Interviewer: The binder covers a patch of bacterial orotate phosphoribosyltransferase where a helix ends and runs into a loop.

The target sequence is: MTTQRNDDVRKRAQRILQGANVLIEGHFDFGNGYHGRTYLNPHMLFCQPSTIWQLAQDLLDVLPYEISTQVQAVVGPATGGALLAHTLAGLLDGRRSLEHPPCMFAPADYDLEEGLRLRSTYRAVLAGRKVLLADDVRNTGKTLSHCAELVRKAGGEVIATTQIYDRMATIVTLDVPNVPLLEYDARDIHTSTTCPLCAARVPLTSF

The starting minibinder, 66 residues long, is: NYEYLKRQWEFVRFMYLAKRSSLTPEELKEVLAKGRIVFEGLESGEYDEDEMIRLLNEISDILRRH

This is the structural model for those sequences.
Amino acid sequence: MTTQRNDDVRKRAQRILQGANVLIEGHFDFGNGYHGRTYLNPHMLFCQPSTIWQLAQDLLDVLPYEISTQVQAVVGPATGGALLAHTLAGLLDGRRSLEHPPCMFAPADYDLEEGLRLRSTYRAVLAGRKVLLADDVRNTGKTLSHCAELVRKAGGEVIATTQIYDRMATIVTLDVPNVPLLEYDARDIHTSTTCPLCAARVPLTSF
Amino acid sequence: NYEYLKRQWEFVRFMYLAKRSSLTPEELKEVLAKGRIVFEGLESGEYDEDEMIRLLNEISDILRRH
């Protein structure tokens, strides 16, 4: 896929997210010492299955061919990551030869003690498979790193990570390619002390 | 055209996955042989459009029996 085709896909995806009120402009306090102009509202995304479906198609269109052809399962953390991962796995099936085995899916569930876990059925599904990790948003990279640990313990091989929106604020990276559909503009991320929207006295939204 | 054939392939693939366990061995062999021709033609971009449509229809007819 050419760089211009990828740019066209990404522009369309951004317009879809803005039109659906999933990607919202404002002055946001993310609760971690950073302010930003743009917020992705994951609940507005998840309540609109056709939006998830279209964005998952767009993600697969920008995903390198050598990655998408090797994926045997998709894993994502509950809830938004899992919804995206299930959608991606189903759409990958439609792109395969008849002789290709079905693409599998596994969610990483919240766990009070471990943070995330894979149930035993899902661990068995992942064993020996090449896995794409998916999340709706990547911030620090800690959630995807935790998913990678779970998949590897189950005997799966993580080959890439992907998300609809990368905040470009990672502090933990994996030794595999990461493919975002959309990236946060680094010029729009500030500390609370350097934020131009605070200086302009724009009202702050907290979560 | 290519986009039409690509969409028809996706539909055939999903129908195959749903019905493959119901196919006789001879139906399975025919579906897989024809499917390989269609898939490889779409992957390479080198195909006779009329033949691709014919093969897709023949696969669909087999799958609809079940």
């Amino acid at each position: 896929m050419t760089t211009q085709r990828n740019d066209d896909v990404r522009k369309r995806a951004q317009r879809i997210l803005q039109g659906a009120n999933v990607l919202i402009e404002g002055h946001f306090d993310f609760g971690n010492g950073y302010h930003g102009r743009t917020y992705l509202n994951p609940h507005m995304l998840f309540c609109q299955p056709s939006t998830i479906w279209q964005l998952a198609q767009d993600l697969l269109d920008v995903l390198p061919y050598e990655i998408s052809t090797q994926v045997q399962a998709v894993v994502g953390p509950a809830t938004g990551g899992a919804l995206l991962a299930h959608t991606l796995a189903g759409l990958l099936d439609g792109r395969r030869s008849l002789e290709h085995p079905p693409c599998m899916f596994a969610p990483a569930d919240y766990d009070l003690e471990e943070g995330l876990r894979l149930r035993s059925t899902y661990r068995a599904v992942l064993a020996g498979r090449k896995v794409l990790l998916a999340d709706d948003v990547r911030n620090t990279g800690k959630t995807l790193s935790h998913c990678a640990e779970l998949v590897r313990k189950a005997g799966g091989e993580v080959i890439a990570t992907t998300q609809i929106y990368d905040r470009m604020a990672t502090i933990v990276t994996l030794d595999v390619p990461n493919v975002p559909l959309l990236e946060y503009d680094a010029r729009d991320i500030h500390t609370s002390t350097t934020c131009p929207l605070c200086a302009a006295r724009v009202p702050l939204t907290s979560f | 055209n290519y986009e039409y054939l690509k969409r028809q392939w996706e539909f055939v693939r999903f129908m195959y996955l749903a019905k493959r366990s119901s196919l006789t061995p001879e139906e399975l062999k025919e579906v897989l042989a024809k499917g390989r021709i269609v898939f490889e033609g779409l992957e390479s971009g080198e195909y006779d459009e009329d033949e691709m449509i014919r093969l897709l229809n023949e696969i669909s007819d087999i799958l609809r029996r079940h």

How do the two meet?

Designer: The binder's first helix lies against target G90, D93 and G94 and the loop from R96 to P102, and its second helix also meets that loop. All structures and outcomes here are computed rather than measured, so real binding may differ.

Interviewer: What does R36D do in the binder's second helix?

Designer: Predicted affinity is about unchanged. A salt bridge with target E99 gives way to two neighbouring negative charges, at little apparent cost. The starting design stays.

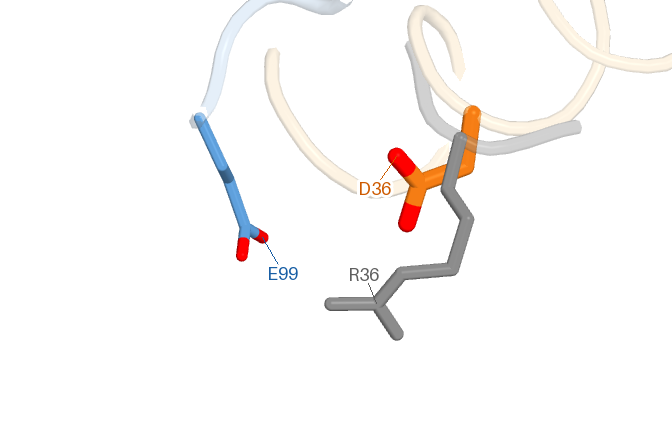
R36D beside target E99, with the old side chain gray, the new one orange and the target blue. These views use one predicted model apiece and draw its polar contacts as dashes; only those that persist from model to model count as bonds in the text.

Interviewer: And R36G?

Designer: It is predicted to bind about equally well and is not kept. Glycine loses the bridge to target E99, and binder R20 leaves target P102, suggesting that neither contact contributes much.

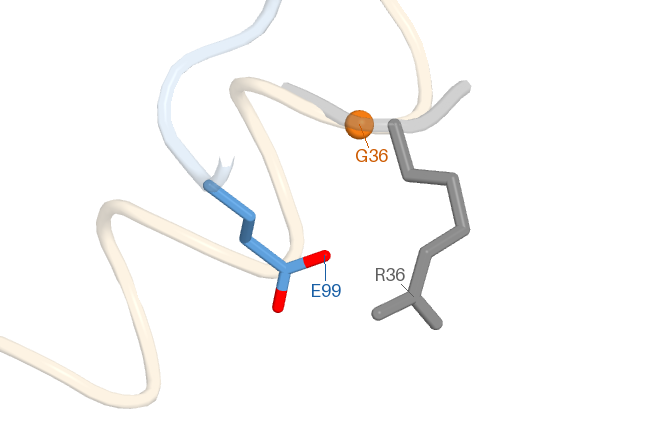
R36G beside target E99.

Interviewer: What about R13N with Y16K, in the first helix?

Designer: That design is predicted to bind worse. Binder R13 normally forms a salt bridge with target D93 and hydrogen bonds to the backbone of D93, S97, L98 and H100, while binder Y16 rests on target L98. The altered binder cannot be placed reliably, and the two effects cannot be separated.

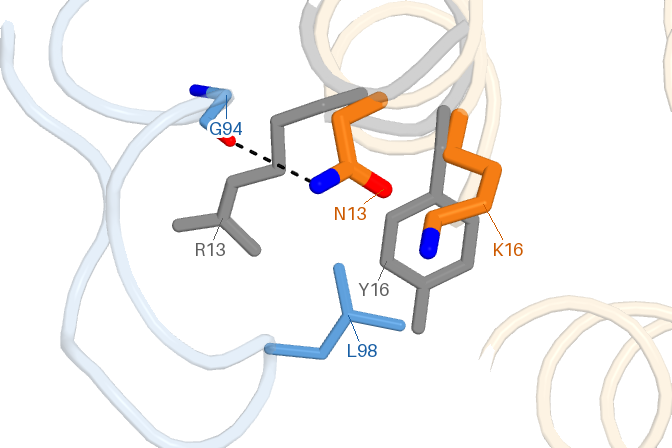
R13N and Y16K near target G94 and L98, with the old binder laid onto the new pose.

Interviewer: How does F39N fare?

Designer: Predicted affinity decreases. The phenylalanine, on the second helix, lies against target R96 and S97, and with asparagine the binding arrangement is uncertain. A small polar amide probably cannot replace the ring's broad surface.

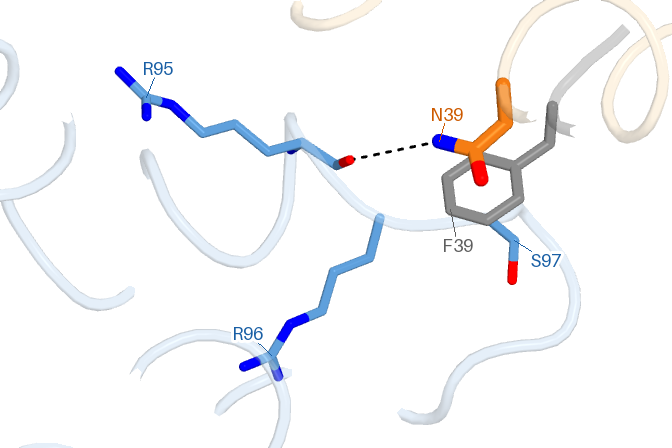
F39N with target R95, R96 and S97.

Interviewer: What happens with E10L and R36H together?

Designer: The pair is computed to be roughly neutral and is set aside. On the first helix, leucine keeps the contact with target G94 and adds W53. Histidine loses target E99, and binder F14 slips off target G94. Gains and losses may cancel, or all may be small.

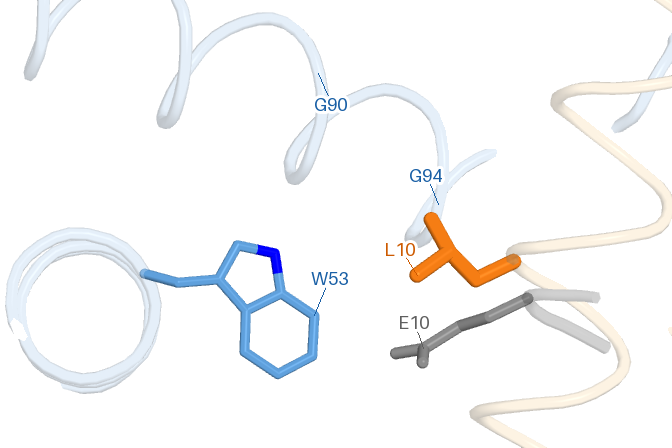
E10L with target W53, G90 and G94.

Interviewer: And R13G alone?

Designer: This is expected to be a weaker binder, with no dependable position on the target. Glycine removes the side chain that bonds to target D93 and the loop backbone, and it may also loosen the binder's helix.

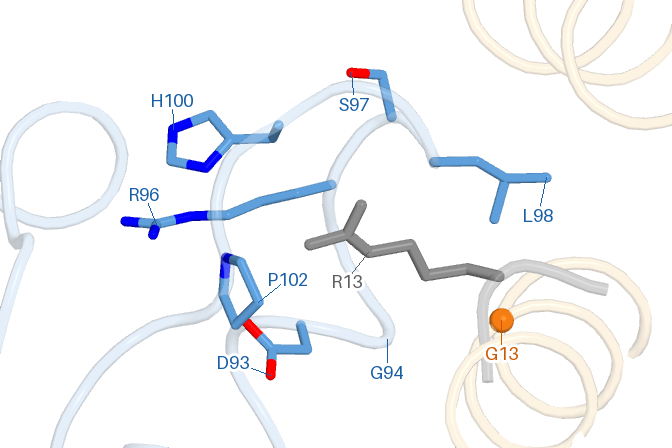
R13G with target D93, G94 and loop residues including L98 and H100.

Interviewer: What does L17E do in the first helix?

Designer: Predicted affinity hardly moves, so leucine stays. Glutamate touches target P102 instead of D93. Binder R13 loses its salt bridge and its bond to the target L98 backbone, and binder R20 leaves P102. The arginine's value may therefore extend beyond charge pairing.

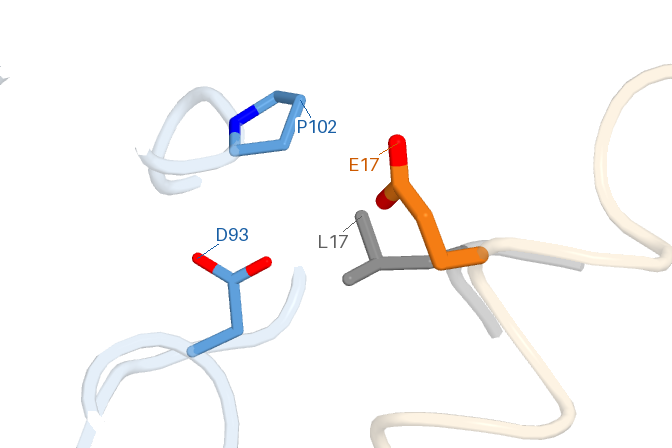
L17E with target D93 and P102.

Interviewer: What about E10Q?

Designer: Predicted affinity increases, making this the best design so far. Glutamine touches target G94 just as glutamate does, while binder L17 and R20 lose their packing against target D93 and P102, respectively. Removing a negative charge might help, but the contacts do not explain the gain.

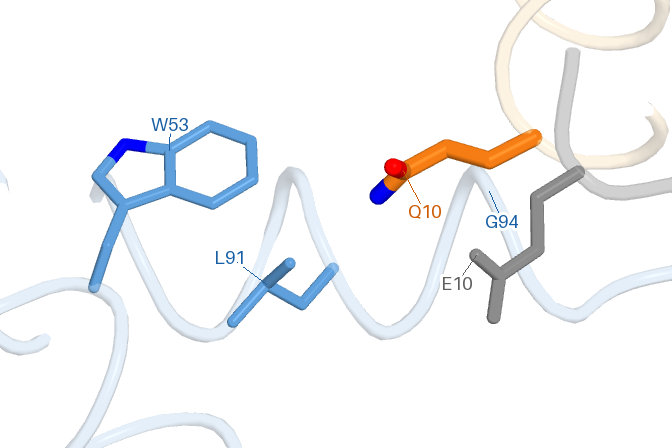
E10Q with target W53, L91 and G94.

Interviewer: On that background, how do R13V and L32F fare?

Designer: Together they are computed to be unfavorable. Valine touches target D93 and L98 without arginine's hydrogen bonds or salt bridge. On the second helix, phenylalanine keeps target L98 and adds E99. The lost polar bonds are a plausible cause, though this design isolates neither substitution.

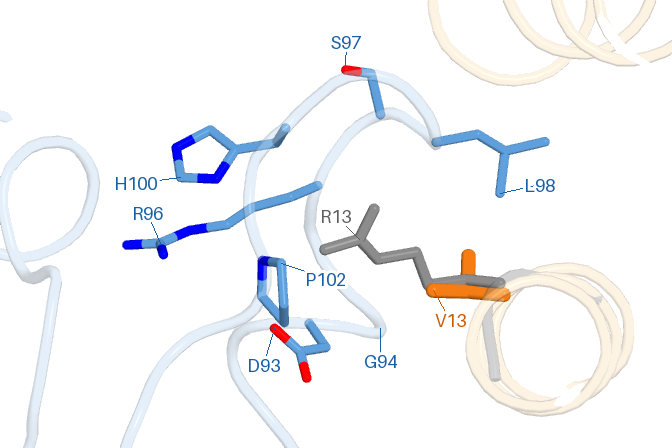
R13V with target D93, G94 and loop residues including S97 and L98.

Interviewer: And L32S by itself?

Designer: It is predicted to bind far worse. Leucine sits against target L98, whereas serine makes no lasting contact, and binder L17 returning to target D93 does not compensate. Target L98 seems to need a hydrophobic partner here.

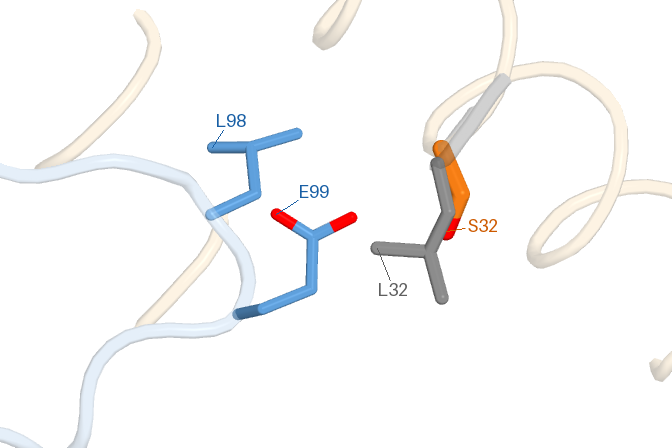
L32S with target L98 and E99.

Interviewer: What follows from F14N with F39S?

Designer: Predicted affinity decreases sharply. Binder F14 normally covers target D93 and G94, and binder F39 covers target R96 and S97. With small polar groups replacing both rings, no reliable arrangement emerges, and each substitution's share is unknown.

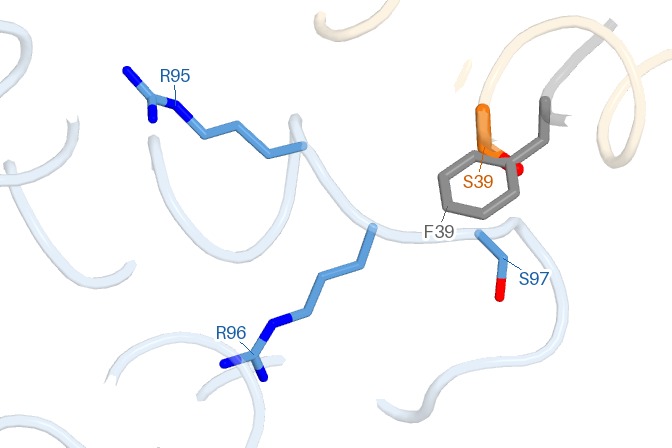
F39S with target R95, R96 and S97.

Interviewer: How about F14W with R20M, both in the first helix?

Designer: The pair is expected to enhance affinity, and both join Q10 in the best design so far. Tryptophan keeps target D93 and G94, adds W53, G90 and L91, and hydrogen bonds to the G90 backbone. Methionine makes no stable contact where arginine only grazes target P102. Binder R13 also gains packing against target S97, and binder L17 against D93. The larger ring, with its NH donor, is the likelier contributor, but it is not tested alone.

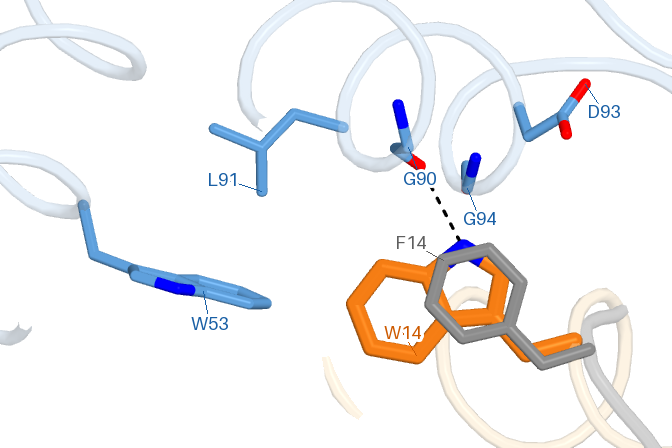
F14W with target W53, G90, L91, D93 and G94.

Interviewer: What does W14R then do?

Designer: It is expected to reduce affinity. Arginine only brushes target G90, L91 and G94, losing W53, D93 and the backbone hydrogen bond, and binder R13 stops packing against target S97. Glycines leave this target helix's backbone exposed, which probably suits a flat ring better than a flexible, charged chain.

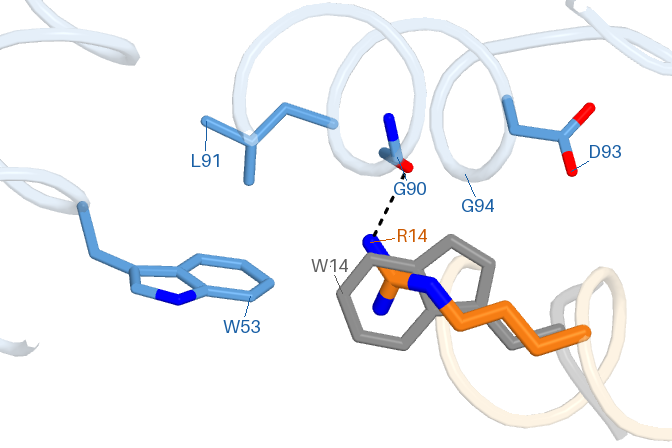
W14R with target W53, G90, L91, D93 and G94.

Interviewer: And Q10E, restoring the original residue?

Designer: Predicted binding is about the same, so glutamine stays. Either residue touches target G94, though binder W14 now loses target W53. Glutamine's earlier advantage seems to depend on the surrounding sequence, which argues against a simple rule about charge.

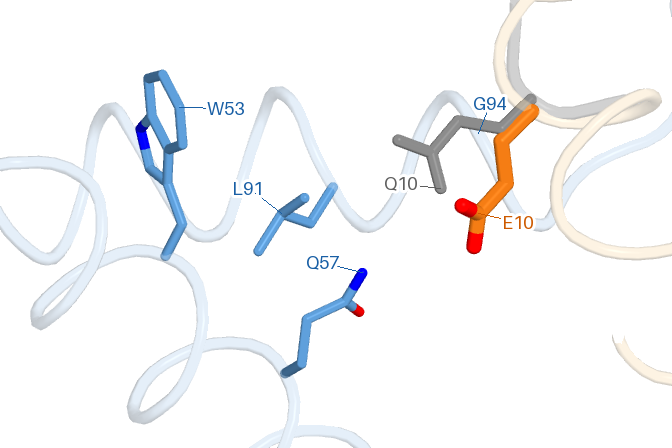
Q10E with target W53, Q57, L91 and G94.

Interviewer: What about R13T?

Designer: This design is expected to be a much weaker binder. Threonine touches target D93, G94 and L98, but the backbone hydrogen bonds and salt bridge vanish, and binder W14 loses target G94. Although polar, threonine is presumably too short to reach arginine's bonding partners.

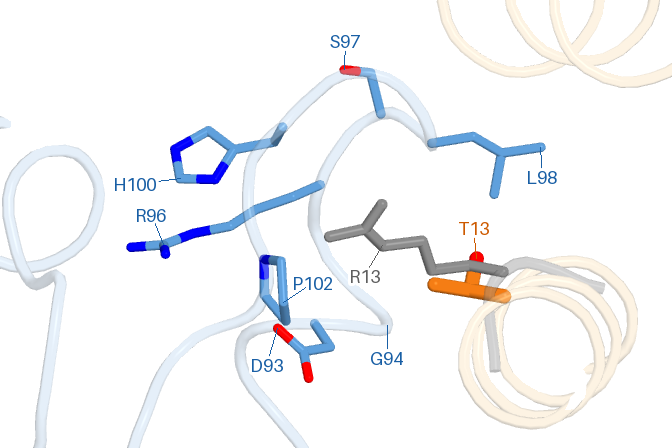
R13T with target D93, G94 and loop residues including L98 and H100.

Interviewer: How does L17V fare?

Designer: It is predicted to bind better and becomes the best design so far. Leucine touches target D93 and P102, while valine touches only P102. Binder R13 gives up its packing against target S97 and its bond to the L98 backbone. A smaller neighbour may let the arginine settle differently, but the contacts offer no clear explanation.

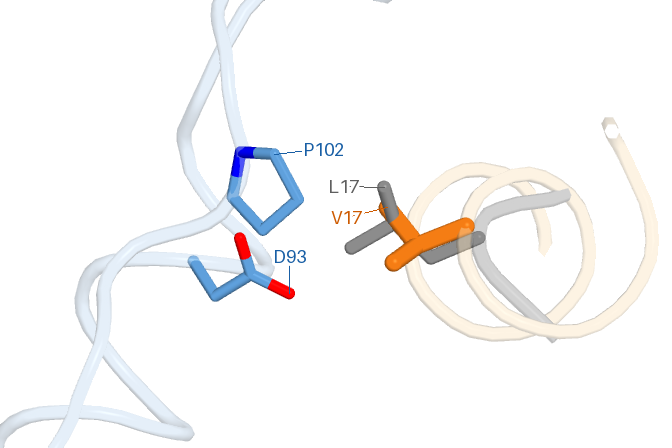
L17V with target D93 and P102.

Interviewer: And R13V on that design?

Designer: Predicted affinity decreases greatly. Valine still meets target D93, G94 and L98, but its side chain cannot form hydrogen bonds or a salt bridge, and binder W14 loses target G94. With the substitution now isolated, packing alone appears insufficient here.

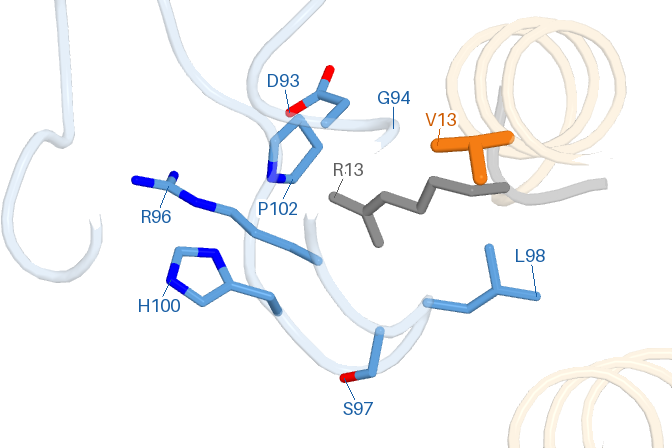
R13V with target D93, G94 and loop residues including L98 and H100.

Interviewer: Which design is best overall?

Designer: The one carrying E10Q, F14W, L17V and R20M, which has a confidently modelled interface and is predicted to bind far better than the start.

Its sequence is: NYEYLKRQWQFVRWMYVAKMSSLTPEELKEVLAKGRIVFEGLESGEYDEDEMIRLLNEISDILRRH

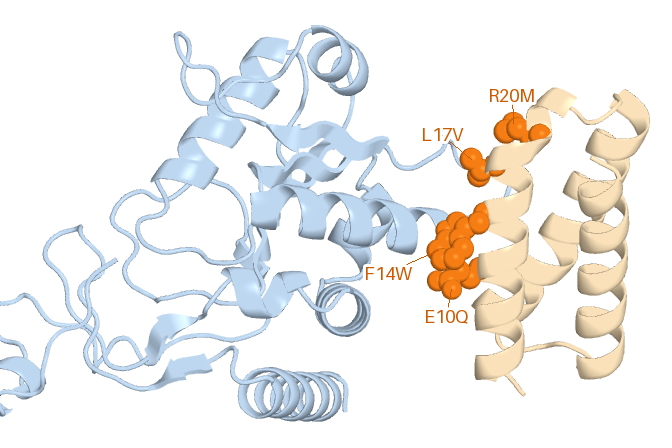
The final complex, with the target pale blue, the binder pale orange and side chains that differ from the start as orange spheres.

Interviewer: What does this target want from a binder?

Designer: The predictions favor arginine at binder position 13, long enough to pair with target D93 and donate hydrogen bonds to the loop backbone. They favor tryptophan at 14, spread over target G90 and G94 and reaching W53 and L91. Along the loop, they favor a hydrophobic residue at binder position 32 against target L98, and a ring at 39 against target R96 and S97. Binder W9 and Y16 also line the loop, but their separate contributions are untested.

Compact valine is preferred at binder position 17, beside target P102. Glutamine at 10 helps in one setting only, and position 36 tolerates losing its salt bridge. The substitutions to avoid, by these predictions, are shorter side chains at 13, arginine at 14, and small polar residues at 32 or 39.